Interviewer: The target is a Cyanovirin-N domain-containing protein from Fusarium: MRPLSLLMALLPLSGAVKFELIKGTCDTGFHPEVPGSWSYGLIKRVGDDGCSGCNLQMERSDGVWYGRSPCNPCDGGIIYEFVPNGSGRNIYRAGNRNQIIGHCEGRNGPNSVCNGWNYSCSGAIHYICSVDEC

The starting antibody Fv, numbered sequentially along each chain, is: VH: QVQLVQSGAEVKKPGSSVKVSCKASGYTSFFSDIHWVRQAPGQGLEWIGVILLFNGQAAYNQKFKGRATITADKSTSTAYMELSSLRSEDTAVYYCARGAISSTVSGGGGDVWGQGTLVTVSS VL: QIQLTQSPSSLSASVGDRVTITCSASSSVSDIYWYQQKPGKAPKAWIYKTSTLASGVPSRFSGSGSGTDYTLTISSLQPEDFATYYCQQTDSSNITFGGGTKVEIK

Modelled complex:
């Protein structure tokens, strides 16, 4: 049985993996001997624990965000670049700006709280992303 | 699975220093803090201090301030604890431990521990 | 700093017995963490945040308490449960452990 062309057009090209890009702050507001506060970014798979995932670096002067895919341990796998495009971001594999491999749309929340042994972090989703490769 | 692998046992003379390493493998989260805890023979657990791997900032049990130095190398996912001016009382197994991350209001505890490094201080 | 006092320091019990270990804090804490340690091994996380069992911990273990008084209970002691159990607090910058409770099987 041959699939119809319309059925092939309904197969998602970018539906393989979805990520959340989370931005937040950590602090030790109840712990006077540990450093005050710092910012963080996180790339996590949709549906995973809000405190899982890999570091999202957001400090480049060109506004590009980057980090490792959370589909693997964060010391391996693809390094993504998230390049501003309108209100969203295009996703490239680091070192390859010739091929878009996904896209992020802006999103507000929800918030997450992540507590370490003696510090606390609070963040919110800023983007929902879809990528062709994990 | 995150694992913490520590450097091997050491024998040291009084007055010298020791530096124990703790390499994290399978690192999957930005929120990692590495704690150092020691256990003298036949004794309980004693917290030495912590380093936040994100920013390299350390804090210490007051008993060890001035003698303990905790550092980290993010590029190798390795934390270090150096104890100077060693005495025979510093003979212990030295453990590193990673703090658990919790999505509830309370802070986490030590969820992953290294295998321990025996440091013997004798003349 | 917050001191934790464990009681008893050791106990001996038979397989099938109910065992209760206590941990008392010198001032109120939010939660207590429990660790199991067998001879020659590193401690293992056992109970998080007073009552949440770590992965793989048998359901015969439970934790409870609030304020200054906390317990770890083994409902039906098994031979593999002989170990030393430590409580630990995280409310202050100076993390402290209890002195330990050694559980021996008769």
């Amino acid at each position: 049985m041959r699939p119809l062309s319309l059925l092939m057009a309904l197969l998602p090209l970018s539906g393989a993996v979805k990520f959340e890009l989370i931005k937040g702050t950590c602090d030790t507001g109840f712990h006077p001997e540990v450093p005050g506060s710092w910012s963080y970014g996180l790339i996590k798979r949709v549906g995973d624990d809000g405190c899982s995932g890999c570091n999202l670096q957001m400090e480049r002067s060109d506004g590009v965000w980057y980090g490792r895919s959370p589909c693997n341990p964060c010391d391996g796998g693809i390094i993504y670049e998230f390049v501003p495009n309108g209100s969203g971001r295009n996703i490239y594999r680091a070192g390859n700006r010739n091929q878009i491999i996904g896209h992020c749309e802006g999103r507000n929340g929800p918030n997450s709280v992540c507590n370490g042994w003696n510090y606390s972090c609070s963040g919110a989703i800023h983007y929902i992303c879809s990528v062709d490769e994990c | 699975q995150v694992q913490l692998v520590q450097s091997g046992a050491e024998v040291k003379k009084p007055g010298s220093s020791v530096k124990v390493s703790c390499k994290a493998s399978g690192y999957t989260s930005f929120f990692s803090d590495i704690h150092w805890v020691r256990q003298a023979p036949g004794q309980g657990l004693e917290w030495i201090g912590v380093i936040l791997l994100f920013n390299g900032q350390a804090a210490y049990n007051q008993k060890f301030k001035g003698r303990a130095t905790i550092t980290a190398d993010k590029s190798t996912s390795t934390a270090y604890m150096e104890l100077s001016s060693l005495r025979s009382e510093d003979t212990a197994v030295y453990y590193c431990a990673r703090g658990a991350i919790s999505s509830t209001v309370s802070g986490g505890g030590g969820d992953v521990w290294g295998q321990g490094t025996l440091v013997t201080v004798s003349s | 700093q917050i001191q934790l006092t464990q009681s008893p320091s050791s106990l001996s019990a038979s397989v099938g017995d109910r065992v209760t270990i206590t941990c008392s804090a010198s001032s109120s804490v939010s939660d207590i963490y429990w660790y199991q340690q067998k001879p020659g091994k590193a401690p293992k996380a056992w109970i998080y945040k007073t009552s949440t069992l770590a992965s793989g911990v048998p359901s015969r273990f439970s934790g409870s308490g609030s304020g200054t008084d906390y317990t770890l209970t083994i409902s039906s002691l098994q031979p593999e449960d002989f170990a030393t159990y430590y409580c630990q607090q995280t409310d202050s910058s100076n993390i402290t452990f209890g002195g330990g409770t050694k559980v021996e099987i008769k």

All structures and binding changes here are computed predictions, not observations.

Is the heavy F54L variant a stronger binder?

Designer: No, it is predicted to bind about as well. In CDR-H2, the phenylalanine only grazes target S39, while the leucine rests against target W38. Elsewhere, heavy T104 loses its backbone hydrogen bond to target N115. The starting design stays.

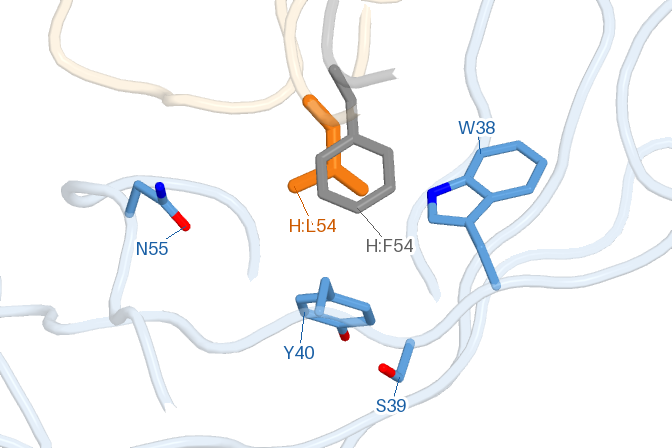
Heavy F54L near target W38, S39, Y40 and N55, with the old side chain gray, the new one orange and target residues blue. In every panel, a dashed line is a polar contact in that particular model; the text follows the consensus of the predictions, so the two can differ.

Interviewer: Is binding preserved, improved, or reduced following heavy G110Y with light S93T?

Designer: Greatly improved, in the prediction, though the contacts don't readily explain it. Heavy G110 in CDR-H3 skims target W117, and the tyrosine finds no steady partner. Light T93 in CDR-L3 holds target H31 as the serine did.

Elsewhere, heavy Y27 gains packing with target D75 and heavy V50 with target W117, while hydrogen bonds to target N115, G116 and W117 disappear. Neither mutation can be credited alone, and both enter the best design so far.

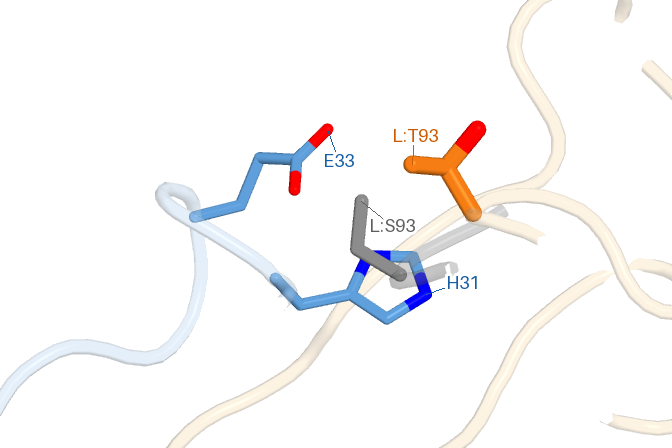
Light S93T beside target H31 and E33.

Interviewer: Does heavy D33L with heavy L52V represent an improvement?

Designer: No, a large predicted regression. Heavy D33 in CDR-H1 hydrogen-bonds to target Y119, and leucine keeps the packing but cannot make that bond. Heavy L52 reaches target V34, W38 and Y119, whereas the shorter valine reaches only W38. Heavy G26 and Y27 also lose their hydrogen bonds to target D75 and C74. Either mutation could be responsible.

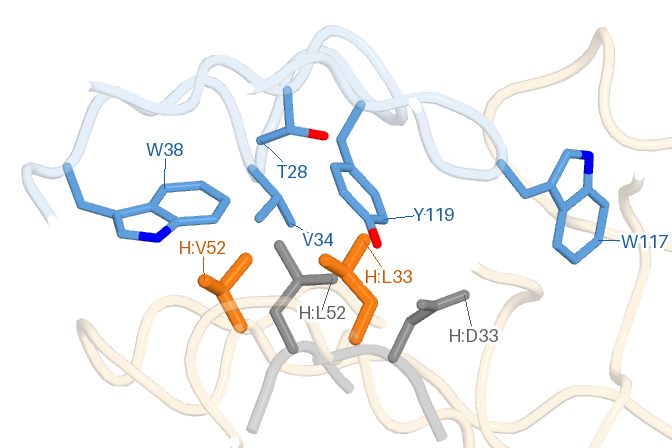
Heavy L52V and D33L among target V34, W38, W117 and Y119.

Interviewer: Is the variant with heavy G26W and Y27A a stronger binder?

Designer: No, it is predicted to be weaker. The tryptophan lies against target P73, but the glycine's backbone hydrogen bond to target D75 is gone. Alanine gives up the tyrosine's packing with target C74 and D75, along with its backbone bond to C74. The new ring apparently cannot make up for what this stretch of CDR-H1 loses.

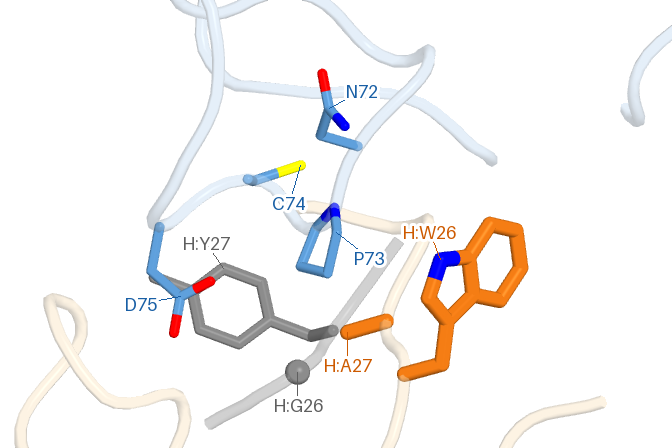
Heavy Y27A and G26W beside target N72, P73, C74 and D75.

Interviewer: Is binding preserved, improved, or reduced following heavy G107A?

Designer: Preserved, as modelled. The added methyl turns a glancing approach into packing against target N115, and heavy I101 gains contact with target G116. That brings no clear advantage, so the best design so far is unchanged.

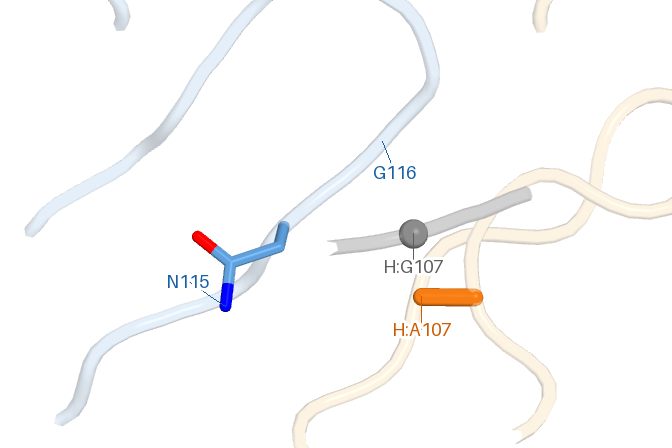
Heavy G107A next to target N115 and G116.

Interviewer: Does heavy D33Y with heavy S106Y improve binding?

Designer: No, the prediction is a large regression. Heavy Y33 lies against target W117 and Y119 but lacks the aspartate's hydrogen bond to Y119. Heavy position 106 hardly reaches target N115 with either side chain. New contacts appear, including a backbone bond from heavy F31 to target Y119, but heavy G26 and Y27 let go of target D75. Extra aromatic surface seems a poor exchange here.

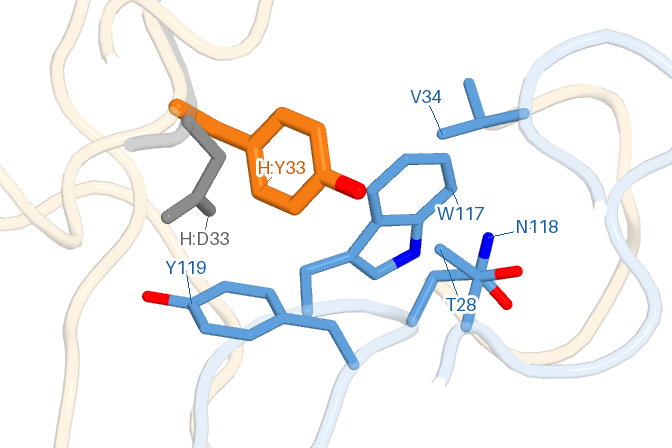
Heavy D33Y among target T28, V34, W117, N118 and Y119.

Interviewer: Is the variant with heavy D33F and V105T a stronger binder?

Designer: No, it is expected to be far weaker. Phenylalanine contacts target V34, W117 and Y119, again without the hydrogen bond, and heavy Y27 loses its bond to target C74. Heavy V105 brushes target N115, while threonine has no steady contact. Each heavy D33 replacement comes with another mutation, but their shared result suggests that the small, hydrogen-bonding aspartate matters.

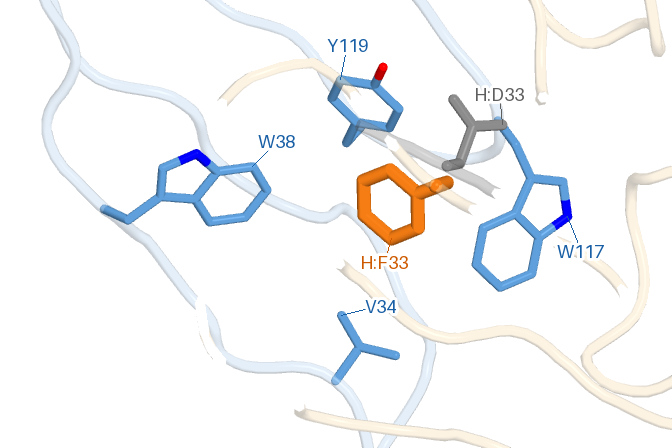
Heavy D33F with target V34, W38, W117 and Y119.

Interviewer: Is binding preserved, improved, or reduced following heavy T28L?

Designer: Reduced, by prediction. The threonine's backbone bonds to the backbone of target G53, whereas the leucine merely skims target C74. Neighbouring heavy G26 and Y27 lose their hydrogen bonds too. These are main-chain bonds, so the threonine may help by holding CDR-H1 in a suitable shape.

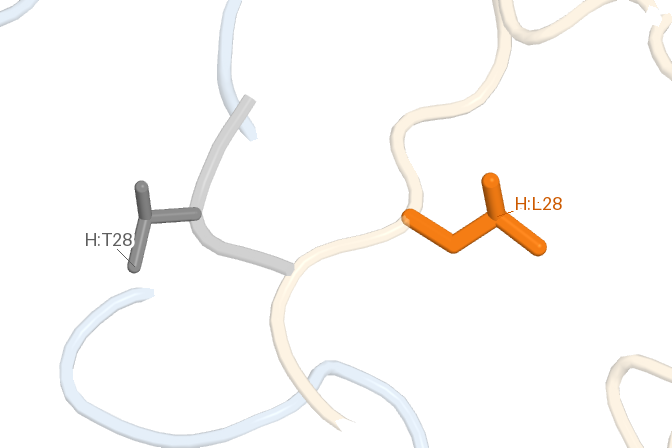
Heavy T28L, with the old binder laid onto the new pose.

Interviewer: Does heavy S32D with light I95F represent an improvement?

Designer: No, a large computed regression. Heavy position 32 loses its faint contact with target Y119. Light position 95 meets target W117 with either side chain, but heavy G26 and Y27 lose their hold on target D75. The bulkier ring might shift how the antibody sits, or the new charge might disturb CDR-H1. This variant cannot separate the two.

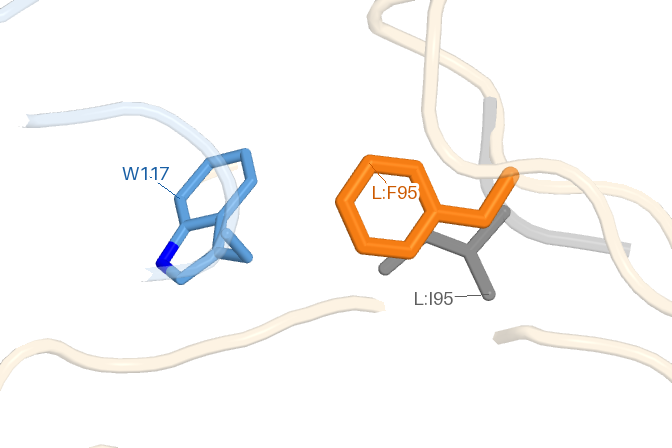
Light I95F beside target W117.

Interviewer: Is the variant with heavy S32D and N55E a stronger binder?

Designer: No, its predicted binding is about the same, and it is not kept. The longer glutamate settles against target W38, which the asparagine scarcely reaches, while heavy F54 loses that contact. Heavy D32 again has no steady partner. Its being tolerated here points to light I95F as the likelier problem in the previous variant, unless heavy N55E compensates.

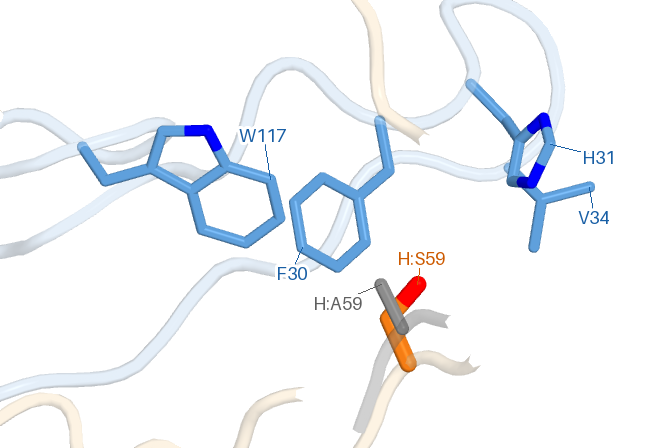
Heavy A59S near target F30, H31, V34 and W117.

Interviewer: Is binding preserved, improved, or reduced following heavy A59S with heavy V105Q, a variant that comes just before that last pair in the series?

Designer: Preserved, in the prediction, so neither is carried forward. Serine loses the alanine's packing against target W117. Heavy position 105 goes from brushing target N115 to bonding with it through the backbone, and heavy G107 gains a backbone bond to target G116. The loss and gains may cancel.

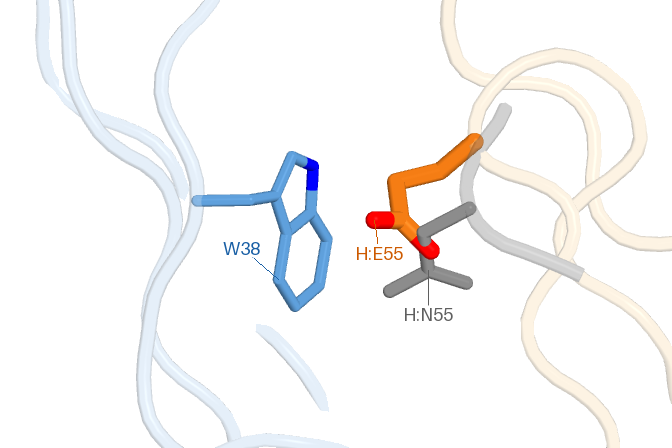
Heavy N55E beside target W38.

Interviewer: Does heavy S29D with heavy V50L improve binding?

Designer: No, it is a predicted regression. Heavy S29 lightly contacts target C51, S52 and G53, and aspartate keeps none of that. Leucine meets target W117 as valine does. Despite new backbone bonds to target Y119 and W117, heavy G26 and Y27 lose theirs to target D75 and C74, a loss that may again be the main cost.

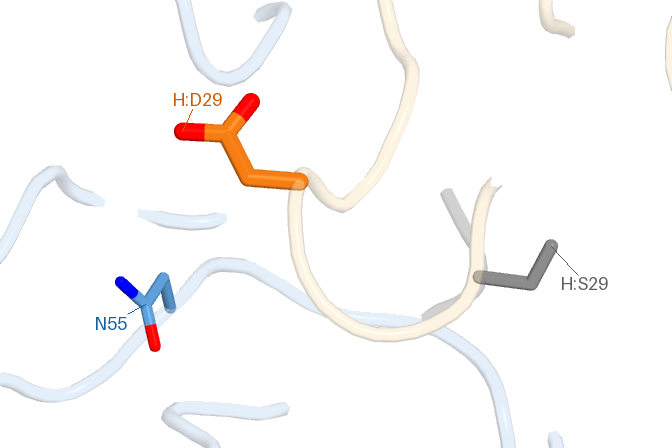
Heavy S29D near target N55, with the old binder laid onto the new pose.

Interviewer: Is the heavy I101V variant a stronger binder?

Designer: No, it is modelled to bind about as well. Both branched side chains sit against target C114 and N115, so the isoleucine's extra carbon seems dispensable. The best design so far keeps isoleucine.

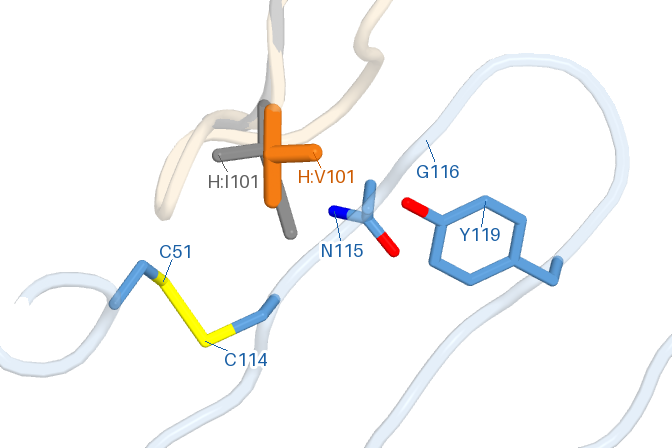
Heavy I101V among target C51, C114, N115, G116 and Y119.

Interviewer: Is binding preserved, improved, or reduced following heavy V105E?

Designer: Improved, by prediction, and it joins the best design so far. A marginal contact with target N115 becomes a backbone hydrogen bond. Heavy F30 and I101 gain packing with target C54 and C51 respectively, and the heavy Y60 backbone bonds to target E33.

Glutamine makes the same bond to target N115 without an overall gain, so the bond alone is not a full explanation. Either the charge helps or heavy A59S masks a benefit in that variant.

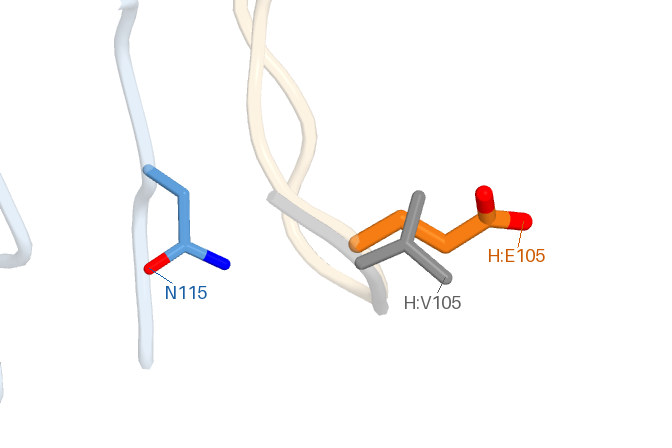
Heavy V105E next to target N115.

Interviewer: Does heavy S32I with heavy G107A represent an improvement?

Designer: Yes, a predicted improvement, and both are kept. Isoleucine, like serine, only grazes target Y119, while alanine rests against target G116 more closely than glycine. Framework residue heavy W47 gains contact with target W117, although heavy L52 leaves target V34 and heavy K65 loses a salt bridge to target E33. Heavy G107A alone is neutral in an earlier background, so the gain may come from heavy S32I or from the combination.

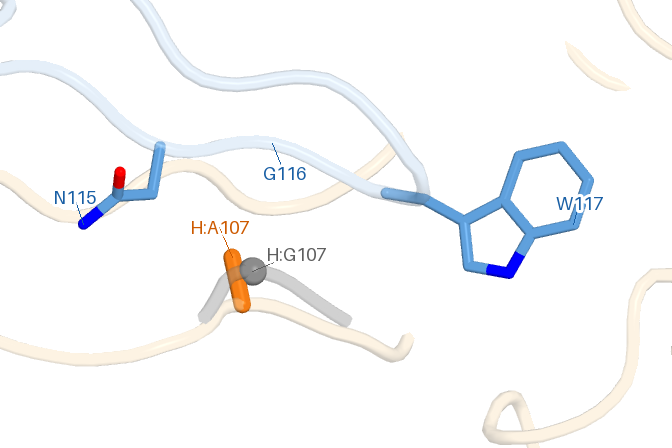
Heavy G107A beside target N115, G116 and W117.

Interviewer: Which design is best overall?

Designer: This one, with heavy S32I, V105E, G107A and G110Y plus light S93T. It is predicted to bind far better than the start, with a confidently modelled interface: VH: QVQLVQSGAEVKKPGSSVKVSCKASGYTSFFIDIHWVRQAPGQGLEWIGVILLFNGQAAYNQKFKGRATITADKSTSTAYMELSSLRSEDTAVYYCARGAISSTESAGGYDVWGQGTLVTVSS VL: QIQLTQSPSSLSASVGDRVTITCSASSSVSDIYWYQQKPGKAPKAWIYKTSTLASGVPSRFSGSGSGTDYTLTISSLQPEDFATYYCQQTDSTNITFGGGTKVEIK

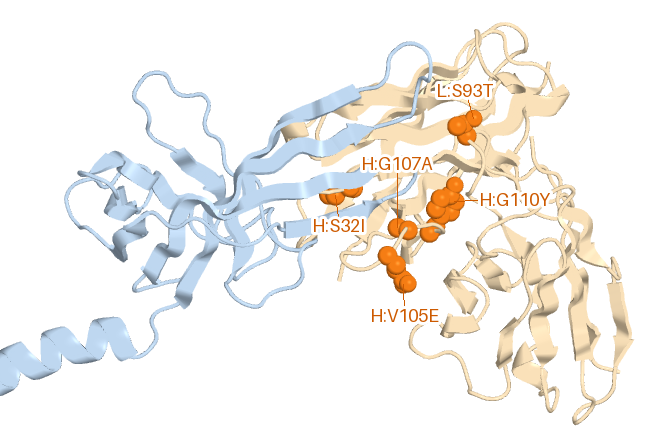
The final complex, with the target pale blue, the binder pale orange and side chains that differ from the start as orange spheres.

Interviewer: What does this target want from a binder?

Designer: The predictions favor a largely hydrophobic surround for target W117, supplied by heavy H35, W47 and V50 and light I95. They favor aspartate at heavy 33 to hydrogen-bond with target Y119, with leucine at heavy 52 alongside. The rings of heavy F30 and F31 cover target Y40, L42 and nearby cysteines. Along target C114 to G116, CDR-H3 does well with a branched hydrophobic residue at heavy 101, glutamate at heavy 105 and a small residue at heavy 107.

They also favor keeping heavy G26, Y27 and T28, whose backbones bond to target D75, C74 and G53. Every variant predicted to be weaker loses contact with target D75. Avoid disturbing that stretch or trading heavy D33 for hydrophobic bulk, and be wary of enlarging light I95.